Redesigning an antibody Fv against ribosomal protein bS16

A lysine on a strand, with aromatic residues nearby, was the landmark of this site on small ribosomal subunit protein bS16 from Mesomycoplasma hyopneumoniae. The binder was an antibody Fv. All the structures and effects described here came from computational prediction of the interface, not from measurement.

Target: MVRIRLQRMGSKFNPFYKIVVADARAPRDGRFIEALGYYNPQQKFAKVNLEKTYRWLHIGAQVTQTVRNIFSKKGVFKNFLEQKSSRA

Starting Fv: VH: QVQLQESGPGLVKPSETLSLTCTVSGYSISSYNSWNWIRQPFGKGLEWMGYIAYRDYTSFNPSLKNRVTISRDTSKNQFSLKLSSVTAADTAVYYCARDLSDDELGYWGQGTTVTVSS VL: DIQMTQSPSSLSASVGDRVTITCRASQDIFEFLNWYQQKPGKAPKLLIYYADRLLSGVPSRFSGSGSGTDYTFTISSLQPEDIATYFCQQDVNLPFTFGGGTKLEIK

Predicted starting complex, target first:
Amino acid sequence: MVRIRLQRMGSKFNPFYKIVVADARAPRDGRFIEALGYYNPQQKFAKVNLEKTYRWLHIGAQVTQTVRNIFSKKGVFKNFLEQKSSRA
Amino acid sequence: QVQLQESGPGLVKPSETLSLTCTVSGYSISSYNSWNWIRQPFGKGLEWMGYIAYRDYTSFNPSLKNRVTISRDTSKNQFSLKLSSVTAADTAVYYCARDLSDDELGYWGQGTTVTVSS
Amino acid sequence: DIQMTQSPSSLSASVGDRVTITCRASQDIFEFLNWYQQKPGKAPKLLIYYADRLLSGVPSRFSGSGSGTDYTFTISSLQPEDIATYFCQQDVNLPFTFGGGTKLEIK
């Protein structure tokens, strides 16, 4: 089971996060499978690689509450649901 | 297809407020996308002015010194720019734009020229 | 603010030539780098996003590459319709910023 979560990569006074896919049992700041984006909490601004993120969401990756809040504010879930319901 | 069209006065007097509207067709302005204003002074590069995004979150270029307001009117499928206290330095072509999905500016209006002159 | 330094500022090349334009960011932008084409009197047109992703309908002669602070835009075989000014732009941090542009002309 995989989870999409934040991983800290900034300093104590200049926080900056990577949005990552990791095994749900992995340590919070340990190894991850893939980086999906970045989050700057001071600017309240996120970057999301949507192509990679949608692949993991299609597989059924779980999303932590903090990342869910970020994705919700950016409309990631709305766009994902619209893509998922599209038919070729 | 998604289409954006800028409209507003082409001539604005110094110290007044520049006001532009972007009319969006073929796509709902209530979407997750960011709705951006960009300007290009004649013979110069592009300057991002700001956006209004999902749930009305806004951000503006600090270089504009808090003179910018961006808002949207979902009933008319439009979003608007106001730039206060204009000077000749604000003479430019103004563009509205929508992102693809993550602030890449994939859809642009044709642009409208605004001249600040007495 | 992240400064985007684009070079060269102007470029003259022949049809069929390989054209290369570079863009340097003042800090790491993690491949959040877009390339735009602007023809005279027209709005910019997005060609490439996330450093190397071609937009649907963009000819395959256009490509992008790079990482960290250094990014490259390439036209593999220049065509007459490619006369334009090209801009890079980062969208990783607010405010979003553009390079100064490269004016491309045919010899």

Numbering is sequential along each chain, not an antibody scheme. Binder residues are marked VH or VL, and unmarked residues belong to the target. Each step was compared with the reference, meaning the best design up to that point.

In the starting model, Lys47 formed salt bridges with VH Asp102, VH Asp103 and VL Asp91. VL aromatics lay against Phe16, Tyr38 and Phe45, while VH tyrosines reached the stretch from Lys73 to Asn79.

Step 1. In terms of predicted binding, VL Phe30→Val/Phe32→Tyr/Leu94→Asn was a large step backward from the reference. VL Phe30 had rested on Phe16 and Tyr38, VL Phe32 on Tyr38 and Lys47, and VL Leu94 on Phe45. The variant could not be placed reliably on the target. Shrinking one nonpolar side chain and making the others more polar may have undermined this aromatic patch.

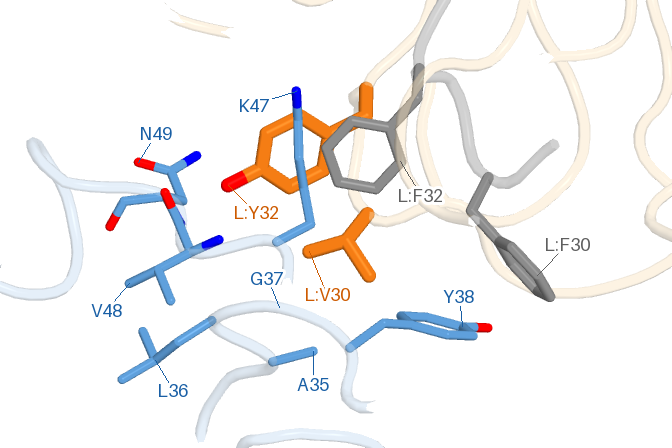
VL Phe30→Val/Phe32→Tyr near target Tyr38 and Lys47, with old side chains in gray, new ones in orange and target residues in blue. The close-ups each come from a single predicted structure, whose polar contacts are dashed; the text follows the consensus of the predictions, so the two can differ.

Step 2. The VH Tyr32→Arg/VL Phe32→Met variant probably bound much worse. VH Tyr32 had touched Asn79, and no trustworthy pose emerged to show what replaced that contact. Arginine brought positive charge toward a lysine-rich surface, while methionine removed the flat ring against Tyr38, so either could have been responsible.

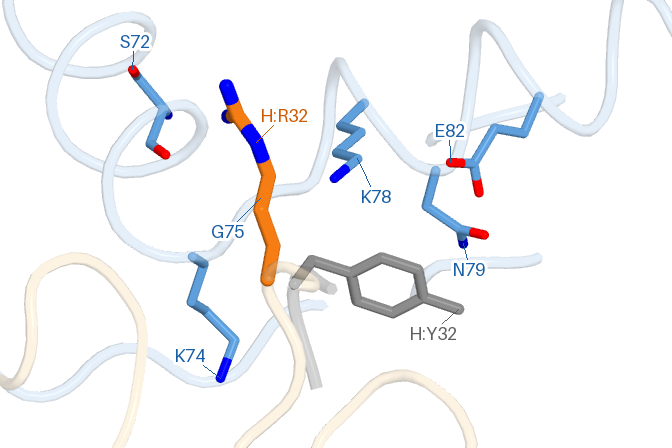
VH Tyr32→Arg, overlaid on the reference pose, near target Lys74, Lys78 and Asn79.

Step 3. Following VL Phe32→Trp/Val92→Trp, the modelled complex was far less stable. VL Val92 had only grazed Phe45 and Lys47, close to where VL Phe32 sat. The variant's position was uncertain, but two bulky indoles may have been more than that space could hold.

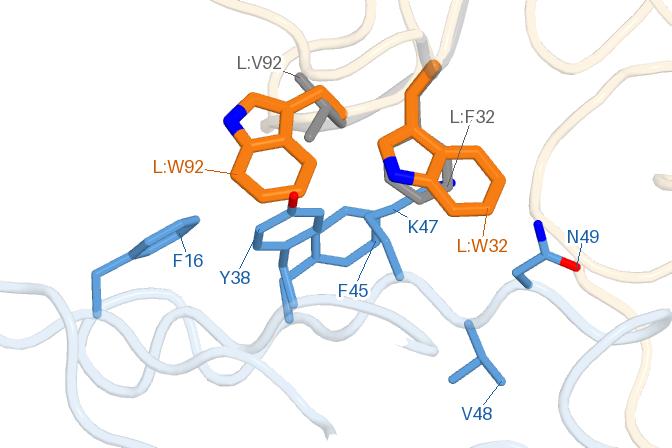
VL Phe32→Trp/Val92→Trp, overlaid on the reference pose, near target Tyr38, Phe45 and Lys47.

Step 4. For VH Tyr32→Ile/Tyr51→Thr/VL Phe32→Glu, expected binding was much weaker than the reference's. The original rings had met Asn79, Phe45 and the Tyr38/Lys47 pair, respectively, and without them no convincing complex formed. Glutamate might seem a natural partner for Lys47, but it offers little surface for stacking against Tyr38.

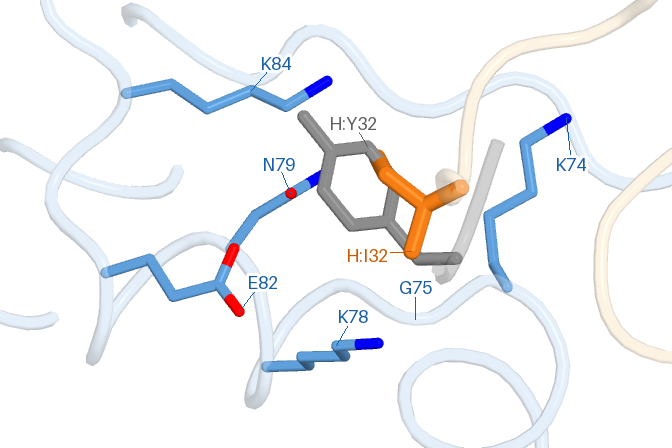
VH Tyr32→Ile near target Gly75, Lys78 and Asn79.

Step 5. For this binder, VL Phe32→Tyr/Tyr50→Ile was predicted to hinder binding severely. VL Tyr50, in CDR-L2, had no consistent contact to lose, yet the docking became unreliable. The added hydroxyl at VL position 32 may have fitted poorly, or VL Tyr50 may have supported neighbouring loops. The contacts did not settle it.

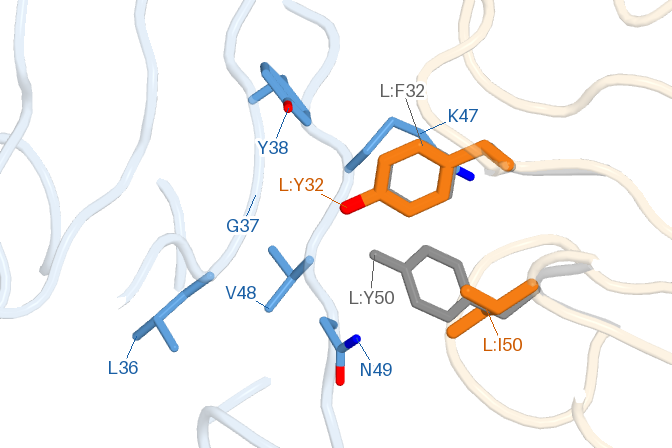
VL Phe32→Tyr/Tyr50→Ile, overlaid on the reference pose, near target Tyr38 and Lys47.

Step 6. VH Tyr32→Gly/Ser101→Asn/Asp102→Leu was expected to weaken the complex greatly. VH Asp102, in CDR-H3, had paired with Lys47 and Lys74 and hydrogen-bonded to the Val48 backbone, whereas VH Ser101 merely brushed Leu50. No dependable pose remained. Leucine has aspartate's branched shape without its charge or hydrogen-bond acceptors, making it a plausible culprit among the three.

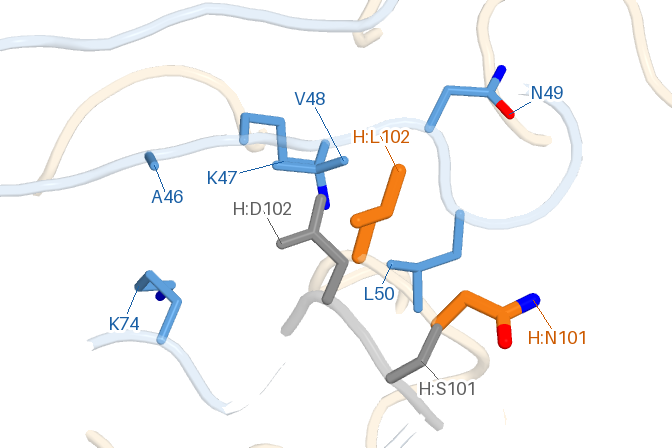
VH Ser101→Asn/Asp102→Leu near target Lys47, Val48, Leu50 and Lys74.

Step 7. In terms of predicted binding, VH Asp103→Asn/VL Leu94→Phe was an improvement, and it became the reference. VH Asp103 had packed against Phe45 and formed salt bridges with Lys47 and Lys74, but asparagine only skimmed them. VH Tyr51 also lost contact with Phe45. In CDR-L3, VL Phe94 kept the backbone hydrogen bond to Gln43 and the packing on Phe45, and added packing against Gln43.

The larger ring may have covered this corner better, or neutralizing one of several clustered acids may have eased repulsion. The two effects were not separated, but the charge at VH position 103 was evidently dispensable in this combination.

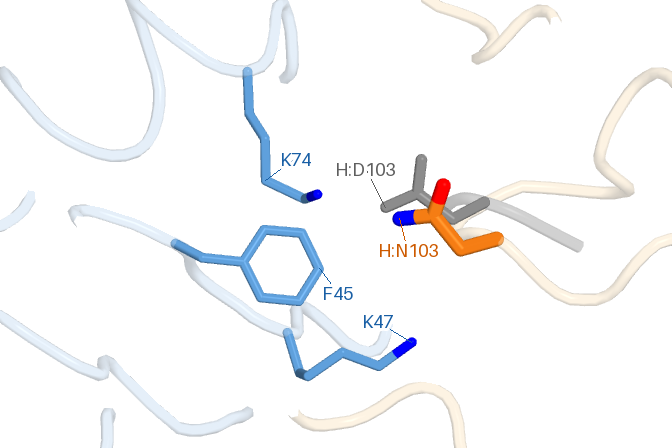
VH Asp103→Asn near target Phe45, Lys47 and Lys74.

Step 8. The VH Asp102→Gly/VL Phe32→Met variant probably bound far worse than the new reference. Both original residues had contacted Lys47, one through charge and the other through packing. The model could not settle on a binding mode, plausibly because glycine removed the carboxylate and loosened CDR-H3 just as the ring disappeared.

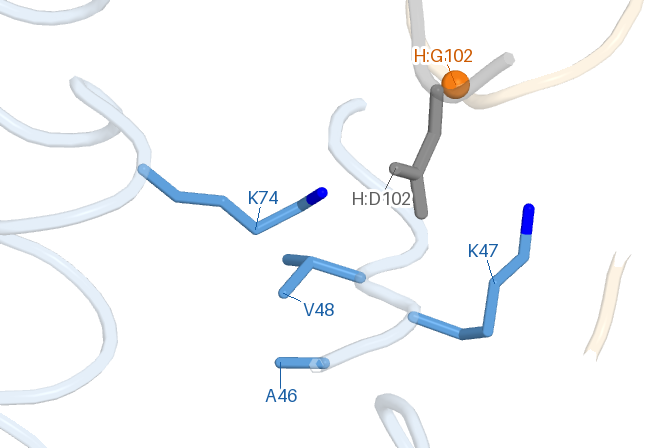
VH Asp102→Gly, overlaid on the reference pose, near target Lys47, Val48 and Lys74.

Step 9. Following VH Asp102→Gly/VL Asn93→Glu/Phe94→Leu, the computed complex was much less stable. In the reference, VL Asn93 hydrogen-bonded to Asn40 and lay against Gln43, beside VL Phe94. The variant had no well-defined pose. Keeping VL Phe32 was therefore not enough, although the CDR-L3 replacements could have shared the blame with the glycine.

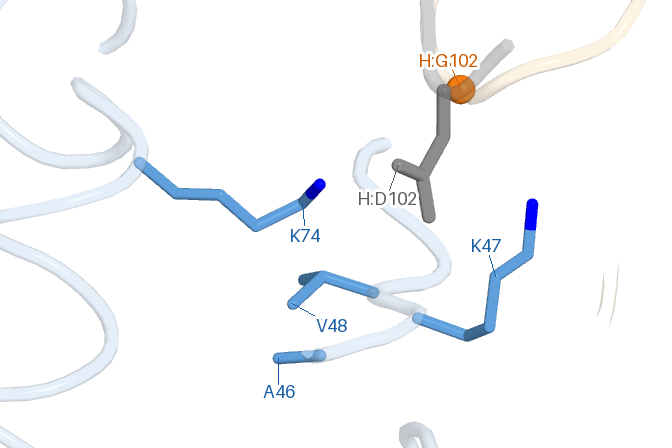
VH Asp102→Gly, superimposed on the reference pose, beside target Ala46, Lys47, Val48 and Lys74.

Step 10. For VH Asp102→Glu/VL Phe32→Asp, expected binding fell far below the reference's. Both new residues were acids near Lys47, yet no credible arrangement emerged. Glutamate's extra methylene may have spoiled the reach to the Val48 backbone, and aspartate could not reproduce a ring's packing on Tyr38. Complementary charge alone did not appear sufficient.

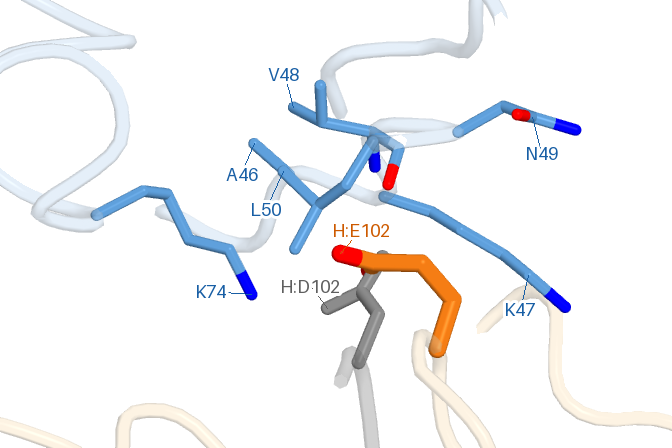
VH Asp102→Glu near target Lys47, Val48 and Lys74.

Step 11. VH Ser101→Thr/VL Phe96→Ile hindered predicted binding badly. VH Ser101 had made only a glancing contact with Leu50, while VL Phe96 packed against Phe45. With no reliable model of the variant, losing that aromatic pairing was the simpler explanation, though a branched threonine might also have disturbed CDR-H3.

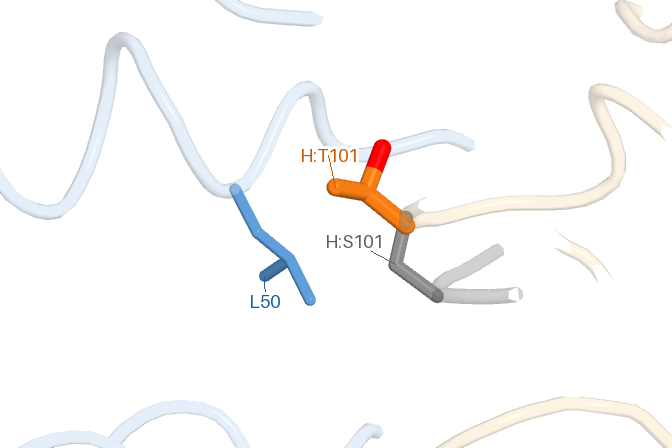
VH Ser101→Thr near target Leu50.

Step 12. VH Tyr54→Ile/VL Val92→Met was expected to weaken the complex sharply. VH Tyr54, in CDR-H2, had lain across Lys74, Gly75 and Lys78, and VL Val92 by now packed against Lys47. The variant's placement was unresolved. A flat ring suits lysine's long aliphatic stem and the exposed backbone at a glycine, and isoleucine may have covered these less well.

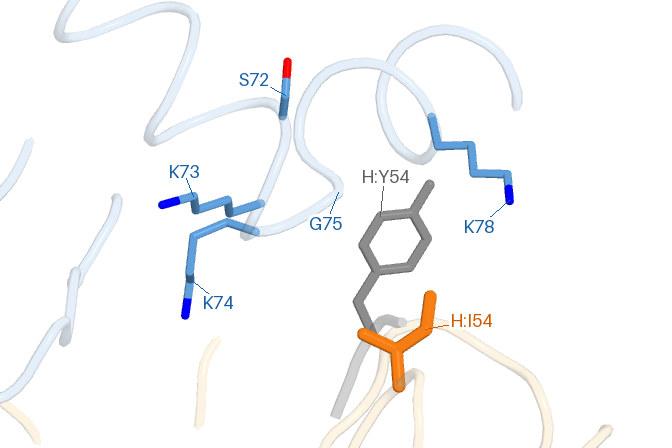
VH Tyr54→Ile near target Lys74, Gly75 and Lys78.

Step 13. In terms of modelled binding, VH Tyr57→Asp/VL Val92→Ile was a step forward, and both replacements were carried on. VH Asp57 largely gave up the tyrosine's packing on Lys73. VL Ile92 kept the Lys47 contact and also reached Phe16 and Tyr38. Around Lys47, VH Glu104 gained a salt bridge, and VL Asp91 traded a backbone hydrogen bond for packing.

One extra carbon seemed to fill space beside the target's aromatics, though the new acid may also have helped through general attraction to the nearby lysines.

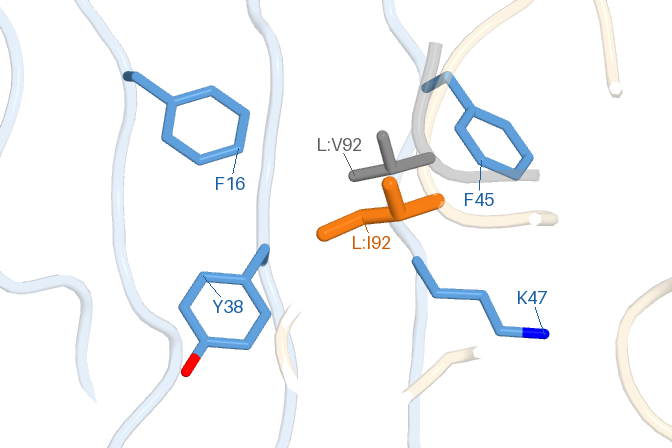
VL Val92→Ile near target Phe16, Tyr38 and Lys47.

Step 14. The VH Ala53→Gly/Ser101→Asn variant probably bound much worse. VH position 53 had no stable target contact before or after. VH Asn101 packed against Leu50 more fully than serine had, and VH Arg55 reached Lys73. However, VH Tyr54 lost Lys74, and both the VH Glu104 salt bridge and the VL Asp91 packing with Lys47 disappeared. Glycine may have loosened CDR-H2 next to VH Tyr54, shifting the interface.

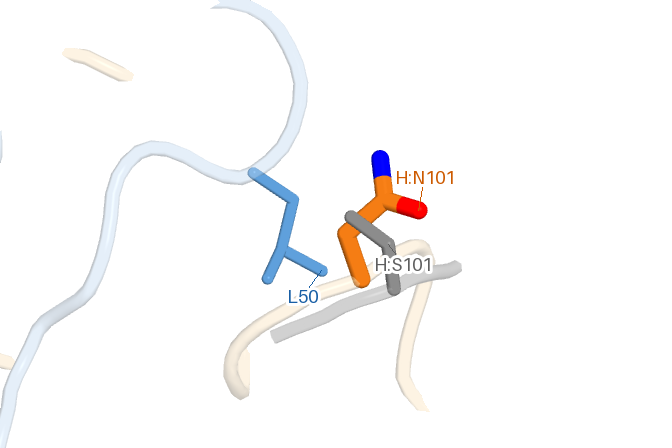
VH Ser101→Asn near target Leu50.

Step 15. Following VH Tyr54→Pro/VL Phe32→Gln, the predicted complex was far less stable. This removed the ring over Lys74, Gly75 and Lys78 along with the ring against Tyr38 and Lys47, and left no believable pose. Proline could additionally have distorted the CDR-H2 backbone.

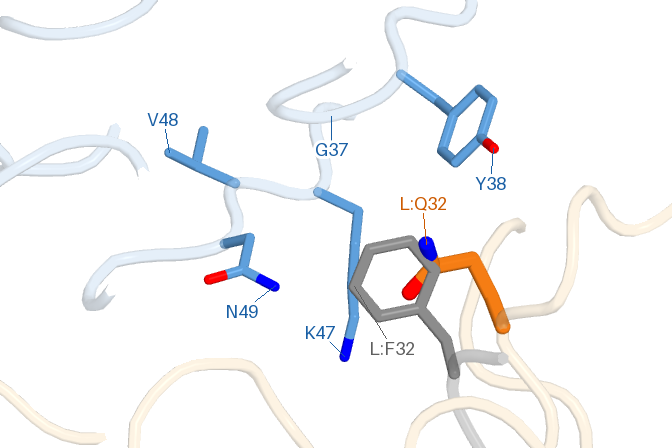
VL Phe32→Gln near target Tyr38 and Lys47.

Step 16. For VH Ser30→Ile/Asp102→Trp/VL Arg53→Asn, expected binding was much weaker than the reference's. VH Ser30 had only brushed Lys78, but VL Arg53 had formed a salt bridge with Glu51. The variant could not be docked with confidence. It lost charge pairing at two places, and tryptophan was probably too large for the polar niche of VH Asp102.

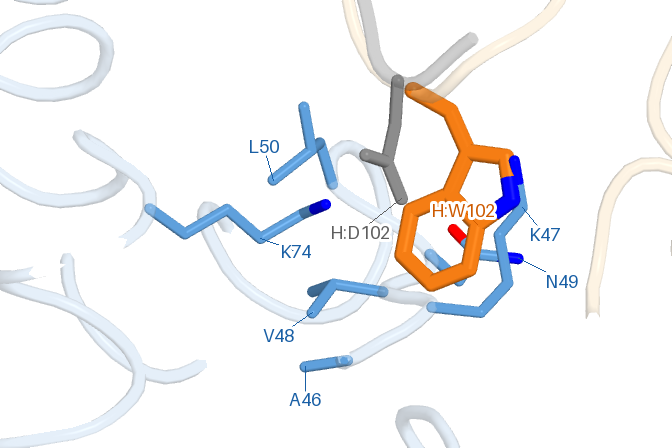
VH Asp102→Trp, overlaid on the reference pose, near target Lys47, Val48 and Lys74.

Step 17. VH Tyr32→Phe/VL Ile92→Val was predicted to hinder binding greatly. The first replacement removed a hydroxyl from the ring touching Asn79, and the second shortened the side chain reaching Phe16 and Tyr38. No reliable pose survived. Since earlier references had docked with valine there, the contacts did not explain so large a loss.

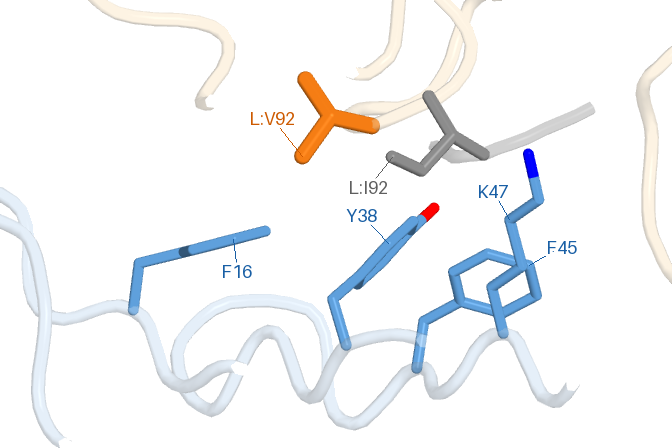
VL Ile92→Val near target Phe16, Tyr38 and Lys47.

Step 18. VH Tyr32→Val/Leu100→Phe/Ser101→Asn was expected to strengthen the complex, and it became the reference. In CDR-H1, VH Val32 packed against Gly75 and Lys78 as well as the tyrosine's old partner, Asn79. VH Phe100, like the leucine, made no lasting target contact, and VH Asn101 lightly touched Leu50 and Glu51. VH Asp102 lost its packing and salt bridge with Lys47 but retained its hydrogen bonds and its pairing with Lys74.

The compact valine may have let the loop sit closer, although no replacement was isolated. VH Asn101 had also appeared in steps 6 and 14, so its value remained unclear.

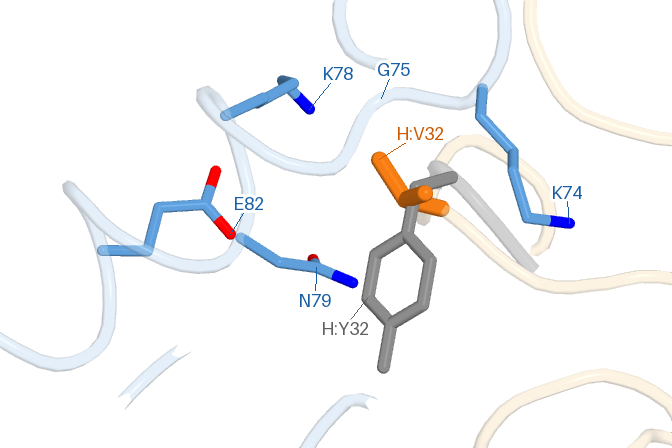
VH Tyr32→Val near target Gly75, Lys78 and Asn79.

That design was the best overall, with a confidently modelled interface and far better predicted binding than the start. It combined VH Tyr32→Val/Tyr57→Asp/Leu100→Phe/Ser101→Asn/Asp103→Asn with VL Val92→Ile/Leu94→Phe.

Final Fv: VH: QVQLQESGPGLVKPSETLSLTCTVSGYSISSVNSWNWIRQPFGKGLEWMGYIAYRDDTSFNPSLKNRVTISRDTSKNQFSLKLSSVTAADTAVYYCARDFNDNELGYWGQGTTVTVSS VL: DIQMTQSPSSLSASVGDRVTITCRASQDIFEFLNWYQQKPGKAPKLLIYYADRLLSGVPSRFSGSGSGTDYTFTISSLQPEDIATYFCQQDINFPFTFGGGTKLEIK

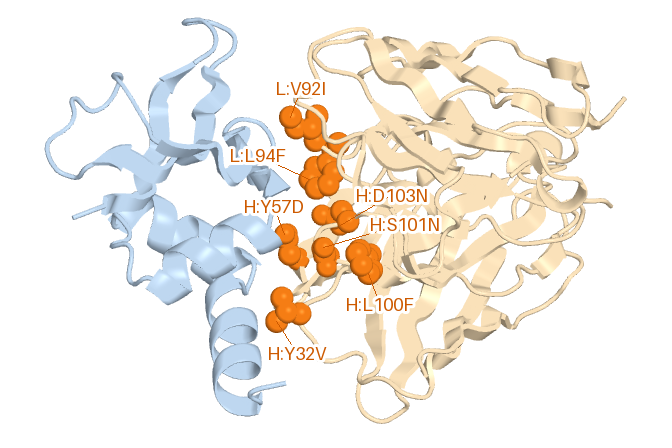
The whole final complex, with the target in pale blue, the binder in pale orange and side chains differing from the start as orange spheres.

For this target, the predictions favored surrounding Lys47 with both charge and packing: acids at VL Asp91 and VH Glu104, and a plain phenyl ring at VL Phe32. They also favored the short carboxylate of VH Asp102, which linked the Val48 backbone and Lys74. Every variant that replaced VL Phe32 or VH Asp102 fared much worse, though always with other replacements present.

The target's aromatics were best served by nonpolar partners, with VL Phe30 and VL Ile92 against Phe16 and Tyr38, and VL Phe94 and VL Phe96 against Phe45. The surface from Lys74 to Asn79 suited the flat ring of VH Tyr54 alongside compact VH Val32. At the edges, VL Asn93, VL Tyr49 and VL Tyr50 supplied hydrogen bonds to Asn40, Glu51 and Lys52, respectively.

The predictions argued against trading the core rings for charged or polar groups, crowding Lys47 with tryptophans, or putting glycine or proline into CDR-H2 around VH Tyr54. They favored close-fitting nonpolar contacts around a few well-placed acids over simply adding salt bridges.